# Fitting a minibinder to a bacterial Orf172 domain protein

The site posed a mixed chemical problem: methionine, phenylalanine and cysteine side chains lay among charged and polar ones. A binder had to cover nonpolar surface without stranding the charges beside it. The target was a bacterial protein containing a bacteriophage T5 Orf172 DNA-binding domain, and the binder was a three-helix miniprotein of 63 residues. Every complex was modeled, and every binding outcome was a prediction from those models, not a measurement.

Target sequence: MGVTYGMTDHSISVKEFAEANGLLRQTVFKTLKRLDIEPSKSRGGKQNRGQTISYITEDDARRVLEALAASRSYQPEREGDETEFPDAALYDIGVFYLLCLEPEHDPSRFKVGFASNLNERLRQHRCSAPFTQVVKTWPCRRLWEKTAIECVTDGCERLHTEVFRTQSLESVEAKCAQFFAMMPKLAGAQST

Starting binder: SSLFEEELEEIYEIILELAKEEEISKYDAMEKYVETYYDSIPKGVDKEFLKIFLKPFFKRLSQ

Initially, helix 3 made most of the contacts, with binder F49 and F53 against target C151, F179 and their neighbors. Each variant was built on the working design, the best one up to that point. Substitutions always refer to the binder.

## E10→D + S40→E + P56→V

E10 in helix 1 and S40 in helix 2 had no steady contacts, while P56 in helix 3 rested on target E150. The substitutions boosted predicted binding, and the variant became the working design.

In a shifted pose, D10 formed a salt bridge with target R25, E40 lay against target K46, and V56 covered target E150 and C151. Acids plausibly suited this basic surface, and valine suits a helix better than proline, but no contribution was isolated.

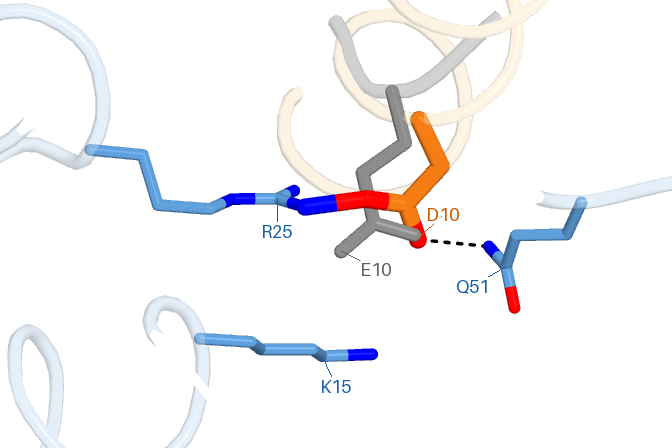
E10→D near target K15, R25 and Q51, with the old binder laid onto the new pose, the old side chain gray, the new one orange and target residues blue. The close-ups each come from a single predicted structure, whose polar contacts are dashed; the description keeps to bonds found in a majority of the models.

## E5→K + E9→K + F49→L

In helix 1, E5 had no steady partner and E9 hydrogen-bonded to target Q26. F49 sat among target C151, K175, Q178, F179 and M182. Predicted affinity fell sharply, and the variant was dropped.

The model could not place the binder reliably. Shrinking a well-surrounded aromatic ring or reversing two charges could each have been responsible.

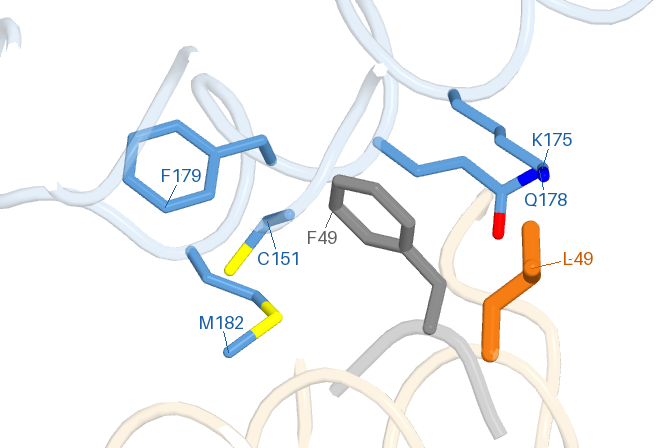
F49→L with target C151, K175, Q178, F179 and M182.

## F4→S + I41→M

F4 in helix 1 lay on target M183 and P184, and loop residue I41 had no steady contact. Modeled affinity rose, and both substitutions were carried forward.

S4 held no lasting contact, but M41 reached target R49. Binder L3 also met R49 and formed a backbone hydrogen bond with target M182. These gains may have outweighed the loss of the ring.

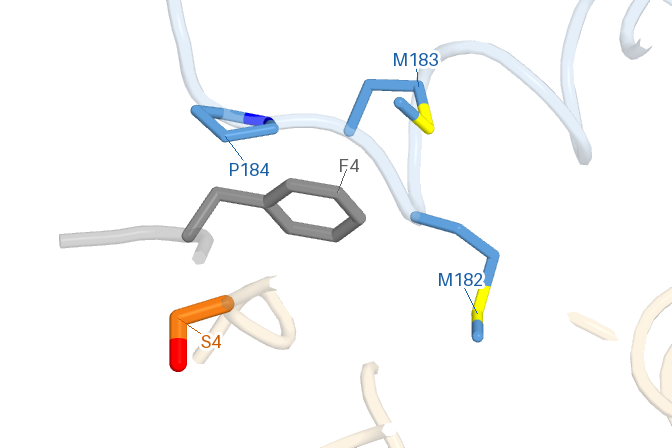
F4→S with target M182, M183 and P184.

## L3→E + F57→V + L61→F

L3 had those contacts with target R49 and M182, whereas F57 and L61 in helix 3 had no steady ones. The change seemed to help predicted binding, so this became the working design.

E3 only grazed target L143, V57 brushed target T147, and F61 found no partner. The pose shifted, bringing binder L8 onto target T147 and binder D10 to target T27 and K30. The benefit probably came from this reseating, since the new side chains touched so little.

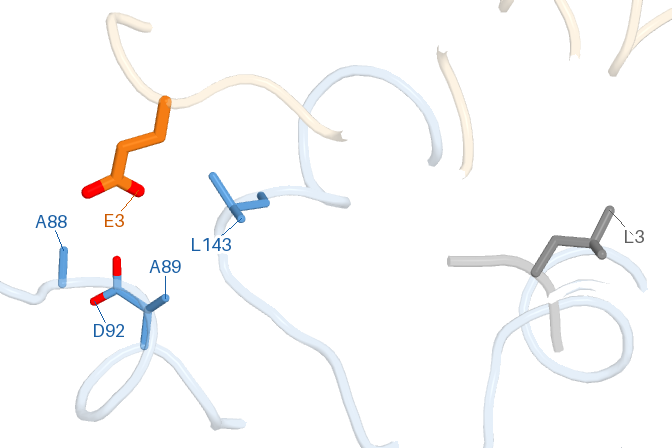
L3→E near target A88, A89, D92 and L143, with the old binder laid onto the new pose.

## M41→Y + F53→K

The backbone of M41 hydrogen-bonded to target R25, and F53 lay against target C151, F179, M182 and M183. In the prediction, the variant engaged the target far less strongly than the working design and was discarded.

No dependable pose emerged. Burying lysine's charge in a nonpolar patch was the likelier cause, although the tyrosine was not tested alone.

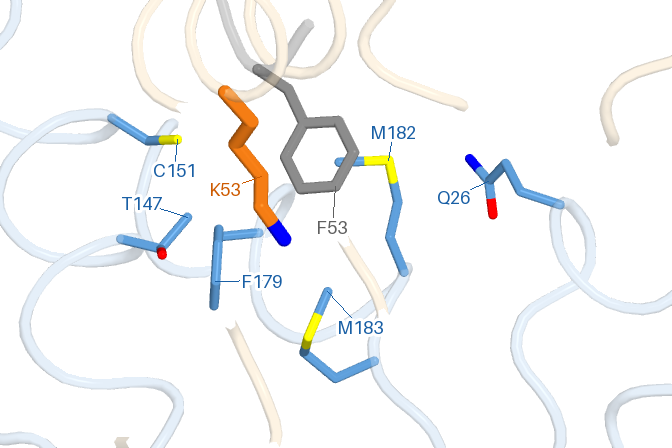
F53→K with target C151, F179, M182 and M183, the variant laid onto the earlier design's pose.

## D39→P

D39 in helix 2 touched target Q51 and made a backbone hydrogen bond to target K15. With proline introduced, computed affinity was roughly conserved, and the working design stood.

P39 only skimmed target R25. As the pose moved, binder E7 gained contacts with target R72, W144 and P184, while binder I11, E13 and I14 lost theirs with target Q26 or K30. The exchange apparently balanced.

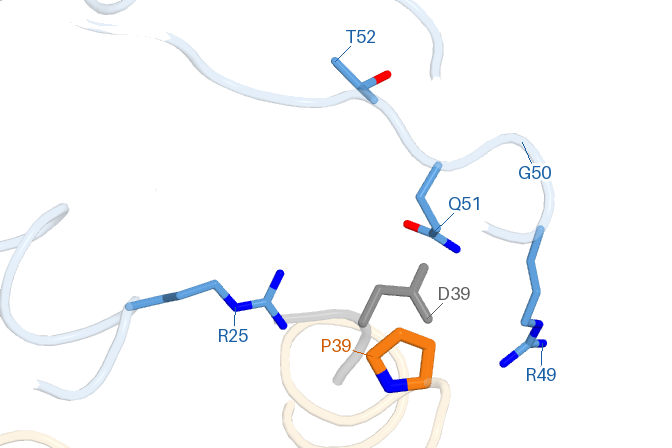
D39→P with target R25, R49, G50, Q51 and T52.

## E3→L + E7→Q + D46→S

E3 grazed target L143, E7 in helix 1 rested on target L24, and the backbone of loop residue D46 bonded to target Q178. The substitutions impaired predicted binding and were not kept.

Locally they looked favorable: L3 met target L24, W144 and M183, Q7 bonded to the backbone of target L24, and S46 added a bond to target Q178. However, binder L8 and V56 left target T147, and binder F53 left target M183, which may have cost more.

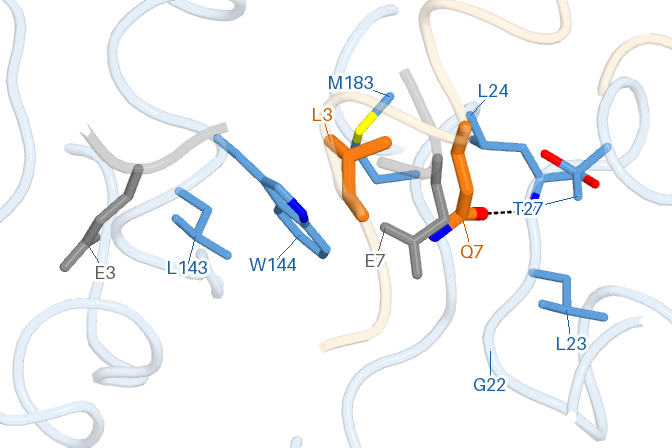
E7→Q and E3→L with target L23, L24, T27, L143, W144 and M183.

## E3→L

Here only E3, with its glancing contact to target L143, was replaced. Predicted affinity went down, so glutamate stayed.

L3 returned to target R49 and M182, and the pose shifted. Binder L8 lost target T147, and binder D10 lost target T27 and K30, undoing the gains that had accompanied L3→E. Leucine seemed to draw helix 1 into a less favorable seat.

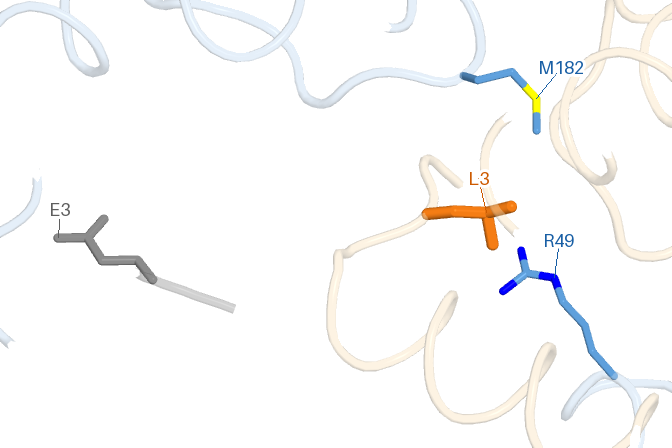
E3→L with target R49 and M182, the old binder laid onto the new pose.

## E40→S

E40 lay on target F29, hydrogen-bonded to target S54 and its backbone, and bonded through its own backbone to target R25. Modeled affinity declined, and the variant was set aside.

S40 held none of these contacts. The pose moved, separating binder Y37 from target F29 and binder E13 and I14 from target K30. Serine was probably too short to span F29 and reach S54.

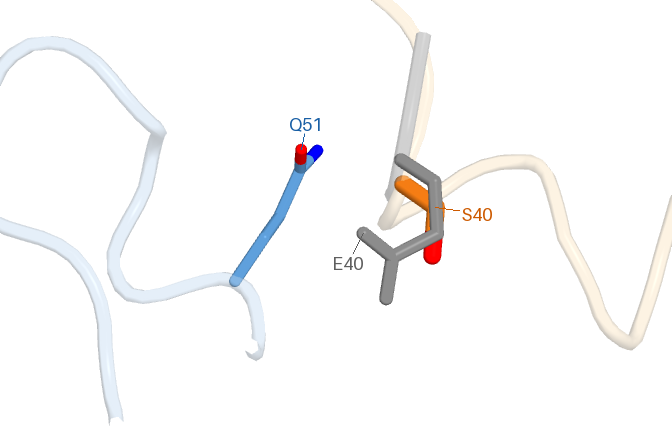
E40→S near target Q51, with the old binder laid onto the new pose.

## E3→K + R60→H

E3 lay at the edge of target L143. R60 in helix 3 rested on target T147 and E150 and hydrogen-bonded to T147. The pair appeared to hurt predicted binding badly and was rejected.

The binder adopted a different pose, with K3 unpartnered and H60 touching target K146 and bonding to target E150. Either the charge reversal or the loss of arginine's reach could have unseated it.

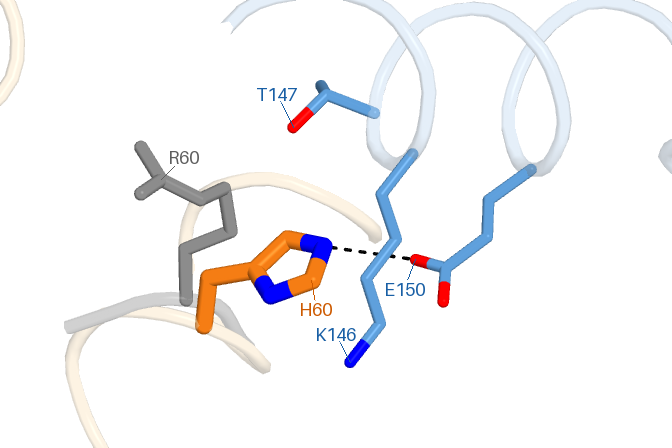
R60→H with target K146, T147 and E150, the old binder laid onto the new pose.

## D10→L + R60→I

D10 hydrogen-bonded to target T27 and formed a salt bridge with target K30, while R60 held target T147 and E150. The modeled variant bound far less strongly than the working design, which was retained.

In the shifted pose, L10 had no steady contact and I60 merely rested on target T147. Binder E13 also lost its salt bridge to target K30. Nonpolar side chains could not replace the polar bonds, which likely mattered at one or both positions.

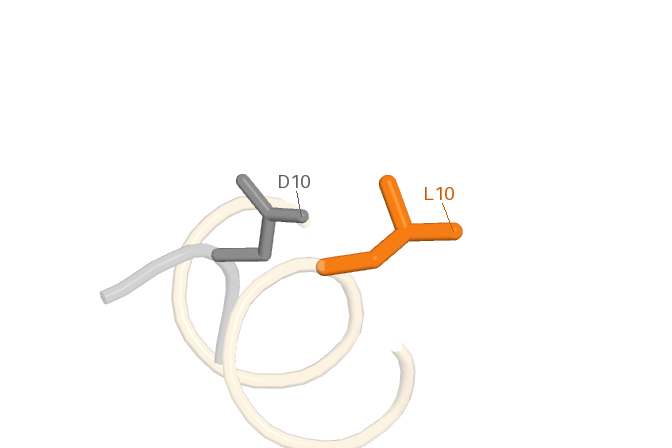
D10→L with the old binder laid onto the new pose and no target residue close enough to draw.

## S4→V + D39→T + G44→L

S4 brushed target L143, D39 contacted target K15 and Q51, and loop residue G44 grazed target Q178. Computed affinity was severely compromised, and none of the three was kept.

V4 and T39 lacked steady contacts, L44 still only grazed target Q178, and helix 1 lost bonds to target T27 and K30 as the pose moved. The contacts did not identify a cause, though replacing a flexible glycine may have strained the loop.

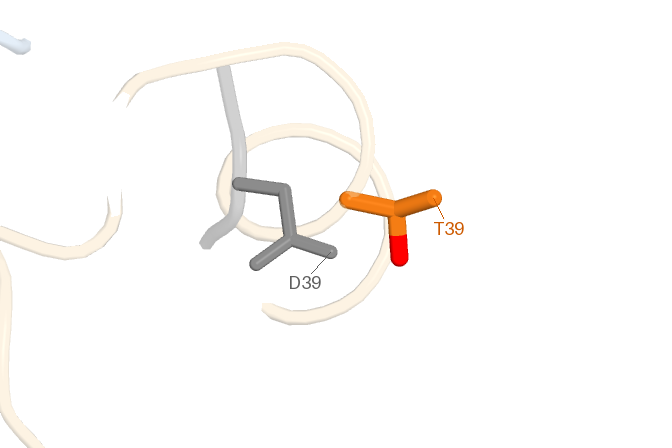
D39→T with the old binder laid onto the new pose and no target residue near enough to show.

## E5→M + E21→K + Y37→V

E5 rested on target L143, E21 in helix 1 formed a salt bridge with target K33, and Y37 in helix 2 lay on target F29. The substitutions greatly weakened predicted binding and were abandoned.

M5 kept target L143, but K21 and V37 had no steady partners. The pose shifted, and binder D10 lost target T27 and K30. Removing the aromatic contact may have loosened this side of the interface, though its effect was not separated.

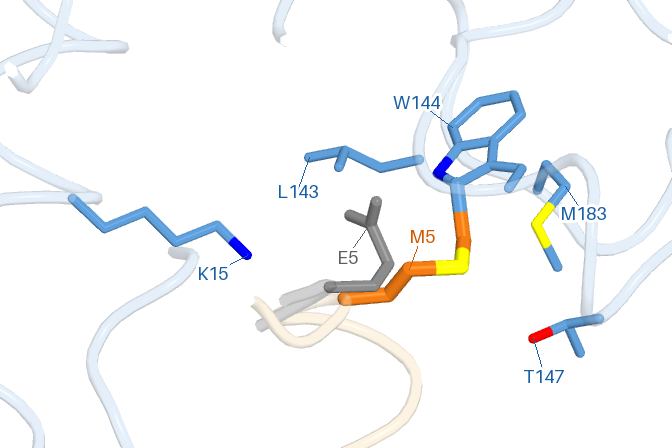
E5→M with target L143, W144, T147 and M183, the old binder laid onto the new pose.

## E40→Y

E40, which contacted target R25, F29 and S54, was again replaced alone. Predicted affinity dropped, and glutamate was retained.

Y40 only brushed target R25 and Q51, and binder P42 lost target R25. Since both a small and a large hydroxyl-bearing residue fell short, the position seemed to favor glutamate's flexible chain and carboxylate.

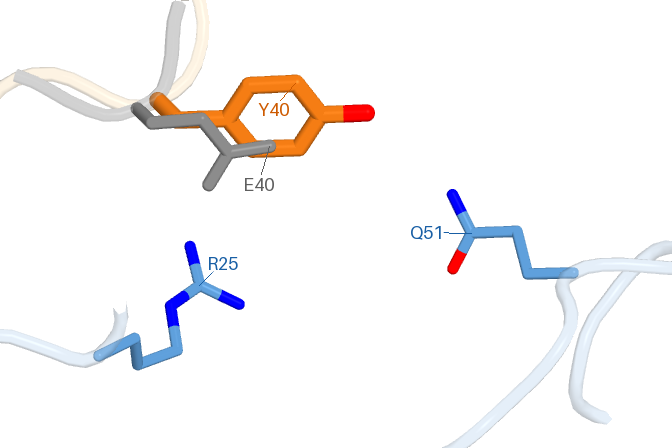
E40→Y with target R25 and Q51, the old binder laid onto the new pose.

## I11→P + E40→V + V45→L

I11 in helix 1 lay on target Q26, E40 held target R25, F29 and S54, and loop residue V45 touched target Q178 and M182. Modeled affinity fell steeply, leaving the working design unchanged.

The binder took a different pose, in which L45 kept both partners but P11 and V40 had none. A proline within the helix probably compounded the loss of glutamate's hydrogen bonds.

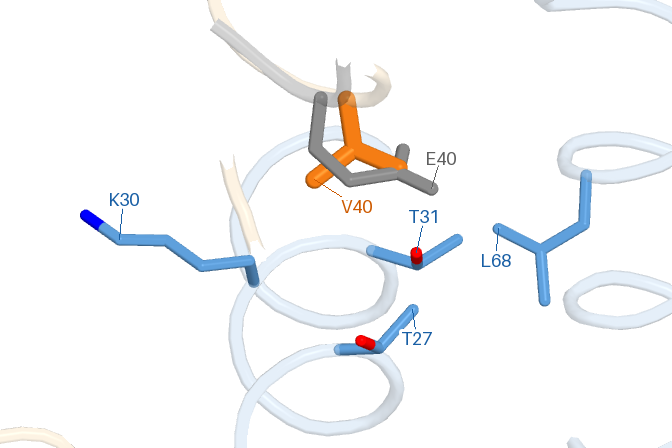
E40→V near target T27, K30, T31 and L68, with the old binder laid onto the new pose.

## S4→F

S4 made only a passing contact with target L143. Restoring the original phenylalanine appeared to help predicted binding, and the variant became the working design.

F4 now nestled among target L24, L143, W144, T147 and M183, and binder R60 gained a salt bridge with target E150. Filling this largely nonpolar pocket evidently outweighed a few lost helix 1 contacts. The ring had earlier touched only target M183 and P184, so its value likely depended on the pose.

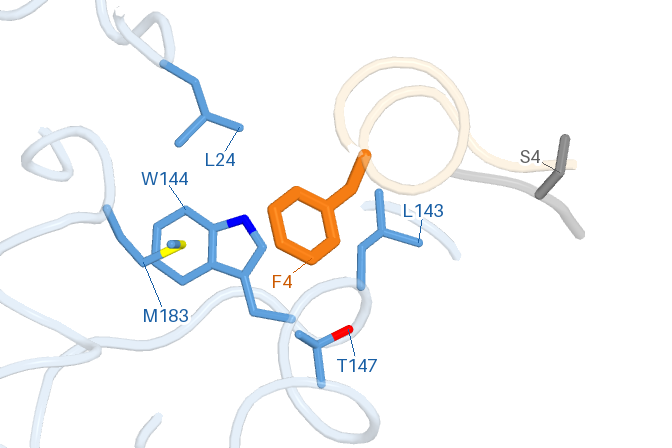
S4→F with target L24, L143, W144, T147 and M183, the old binder laid onto the new pose.

## S2→N + E7→Q + E21→K

S2, in the N-terminal loop, touched target L143. E7 lay on target L24 and formed a salt bridge with target R72, and E21 paired with target K33. The variant was predicted to engage the target about as strongly as the working design and was not adopted.

N2 kept target L143, while Q7 touched target L23, L24 and T27 and bonded to the L24 backbone. K21 sat near the like charge of target K33. The two salt bridges were apparently dispensable or offset by the glutamine's contacts.

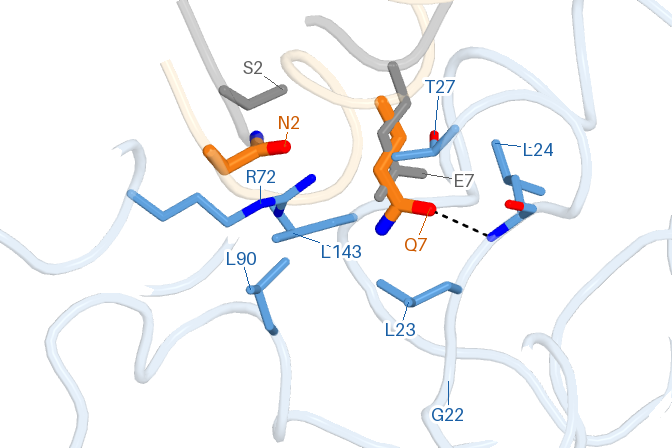
E7→Q and S2→N with target L23, L24, T27, R72 and L143.

## What the predictions favor for this target

The best design was the S4→F variant, with a confidently modeled interface and far better predicted binding than the start. It carried L3→E + E10→D + S40→E + I41→M + P56→V + F57→V + L61→F.

Final binder: SSEFEEELEDIYEIILELAKEEEISKYDAMEKYVETYYDEMPKGVDKEFLKIFLKVVFKRFSQ

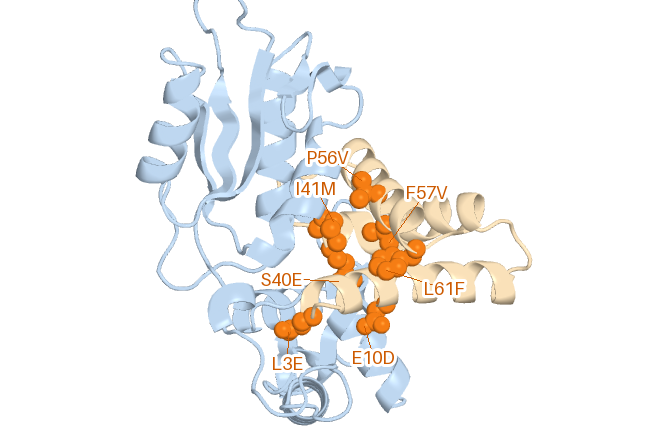
The final complex, with the target pale blue, the binder pale orange and side chains that differ from the start as orange spheres.

The predictions favored aromatic rings on two nonpolar patches. Binder F4 filled the pocket around target L24, L143, W144 and M183. Binder F49 and F53 covered target C151, F179 and M182, flanked by the binder's aliphatic M41, V45, I52 and V56.

Around these patches, the models favored well-placed polar groups: glutamate at binder position 40 for target F29 and S54, aspartate at 10 for target K30, and arginine at 60 for target T147 and E150. Binder Y37 added packing on target F29. Single substitutions supported F4, E40 and E3, while support for the rest came from modeled contacts and combined changes.

The predictions argued against leucine at binder position 3 and serine or tyrosine at 40. Less directly, they disfavored a smaller residue at 49, a charge at 53, replacement of D10 or R60, and proline within helix 1. New local contacts were no reliable gain when contacts elsewhere were given up for them.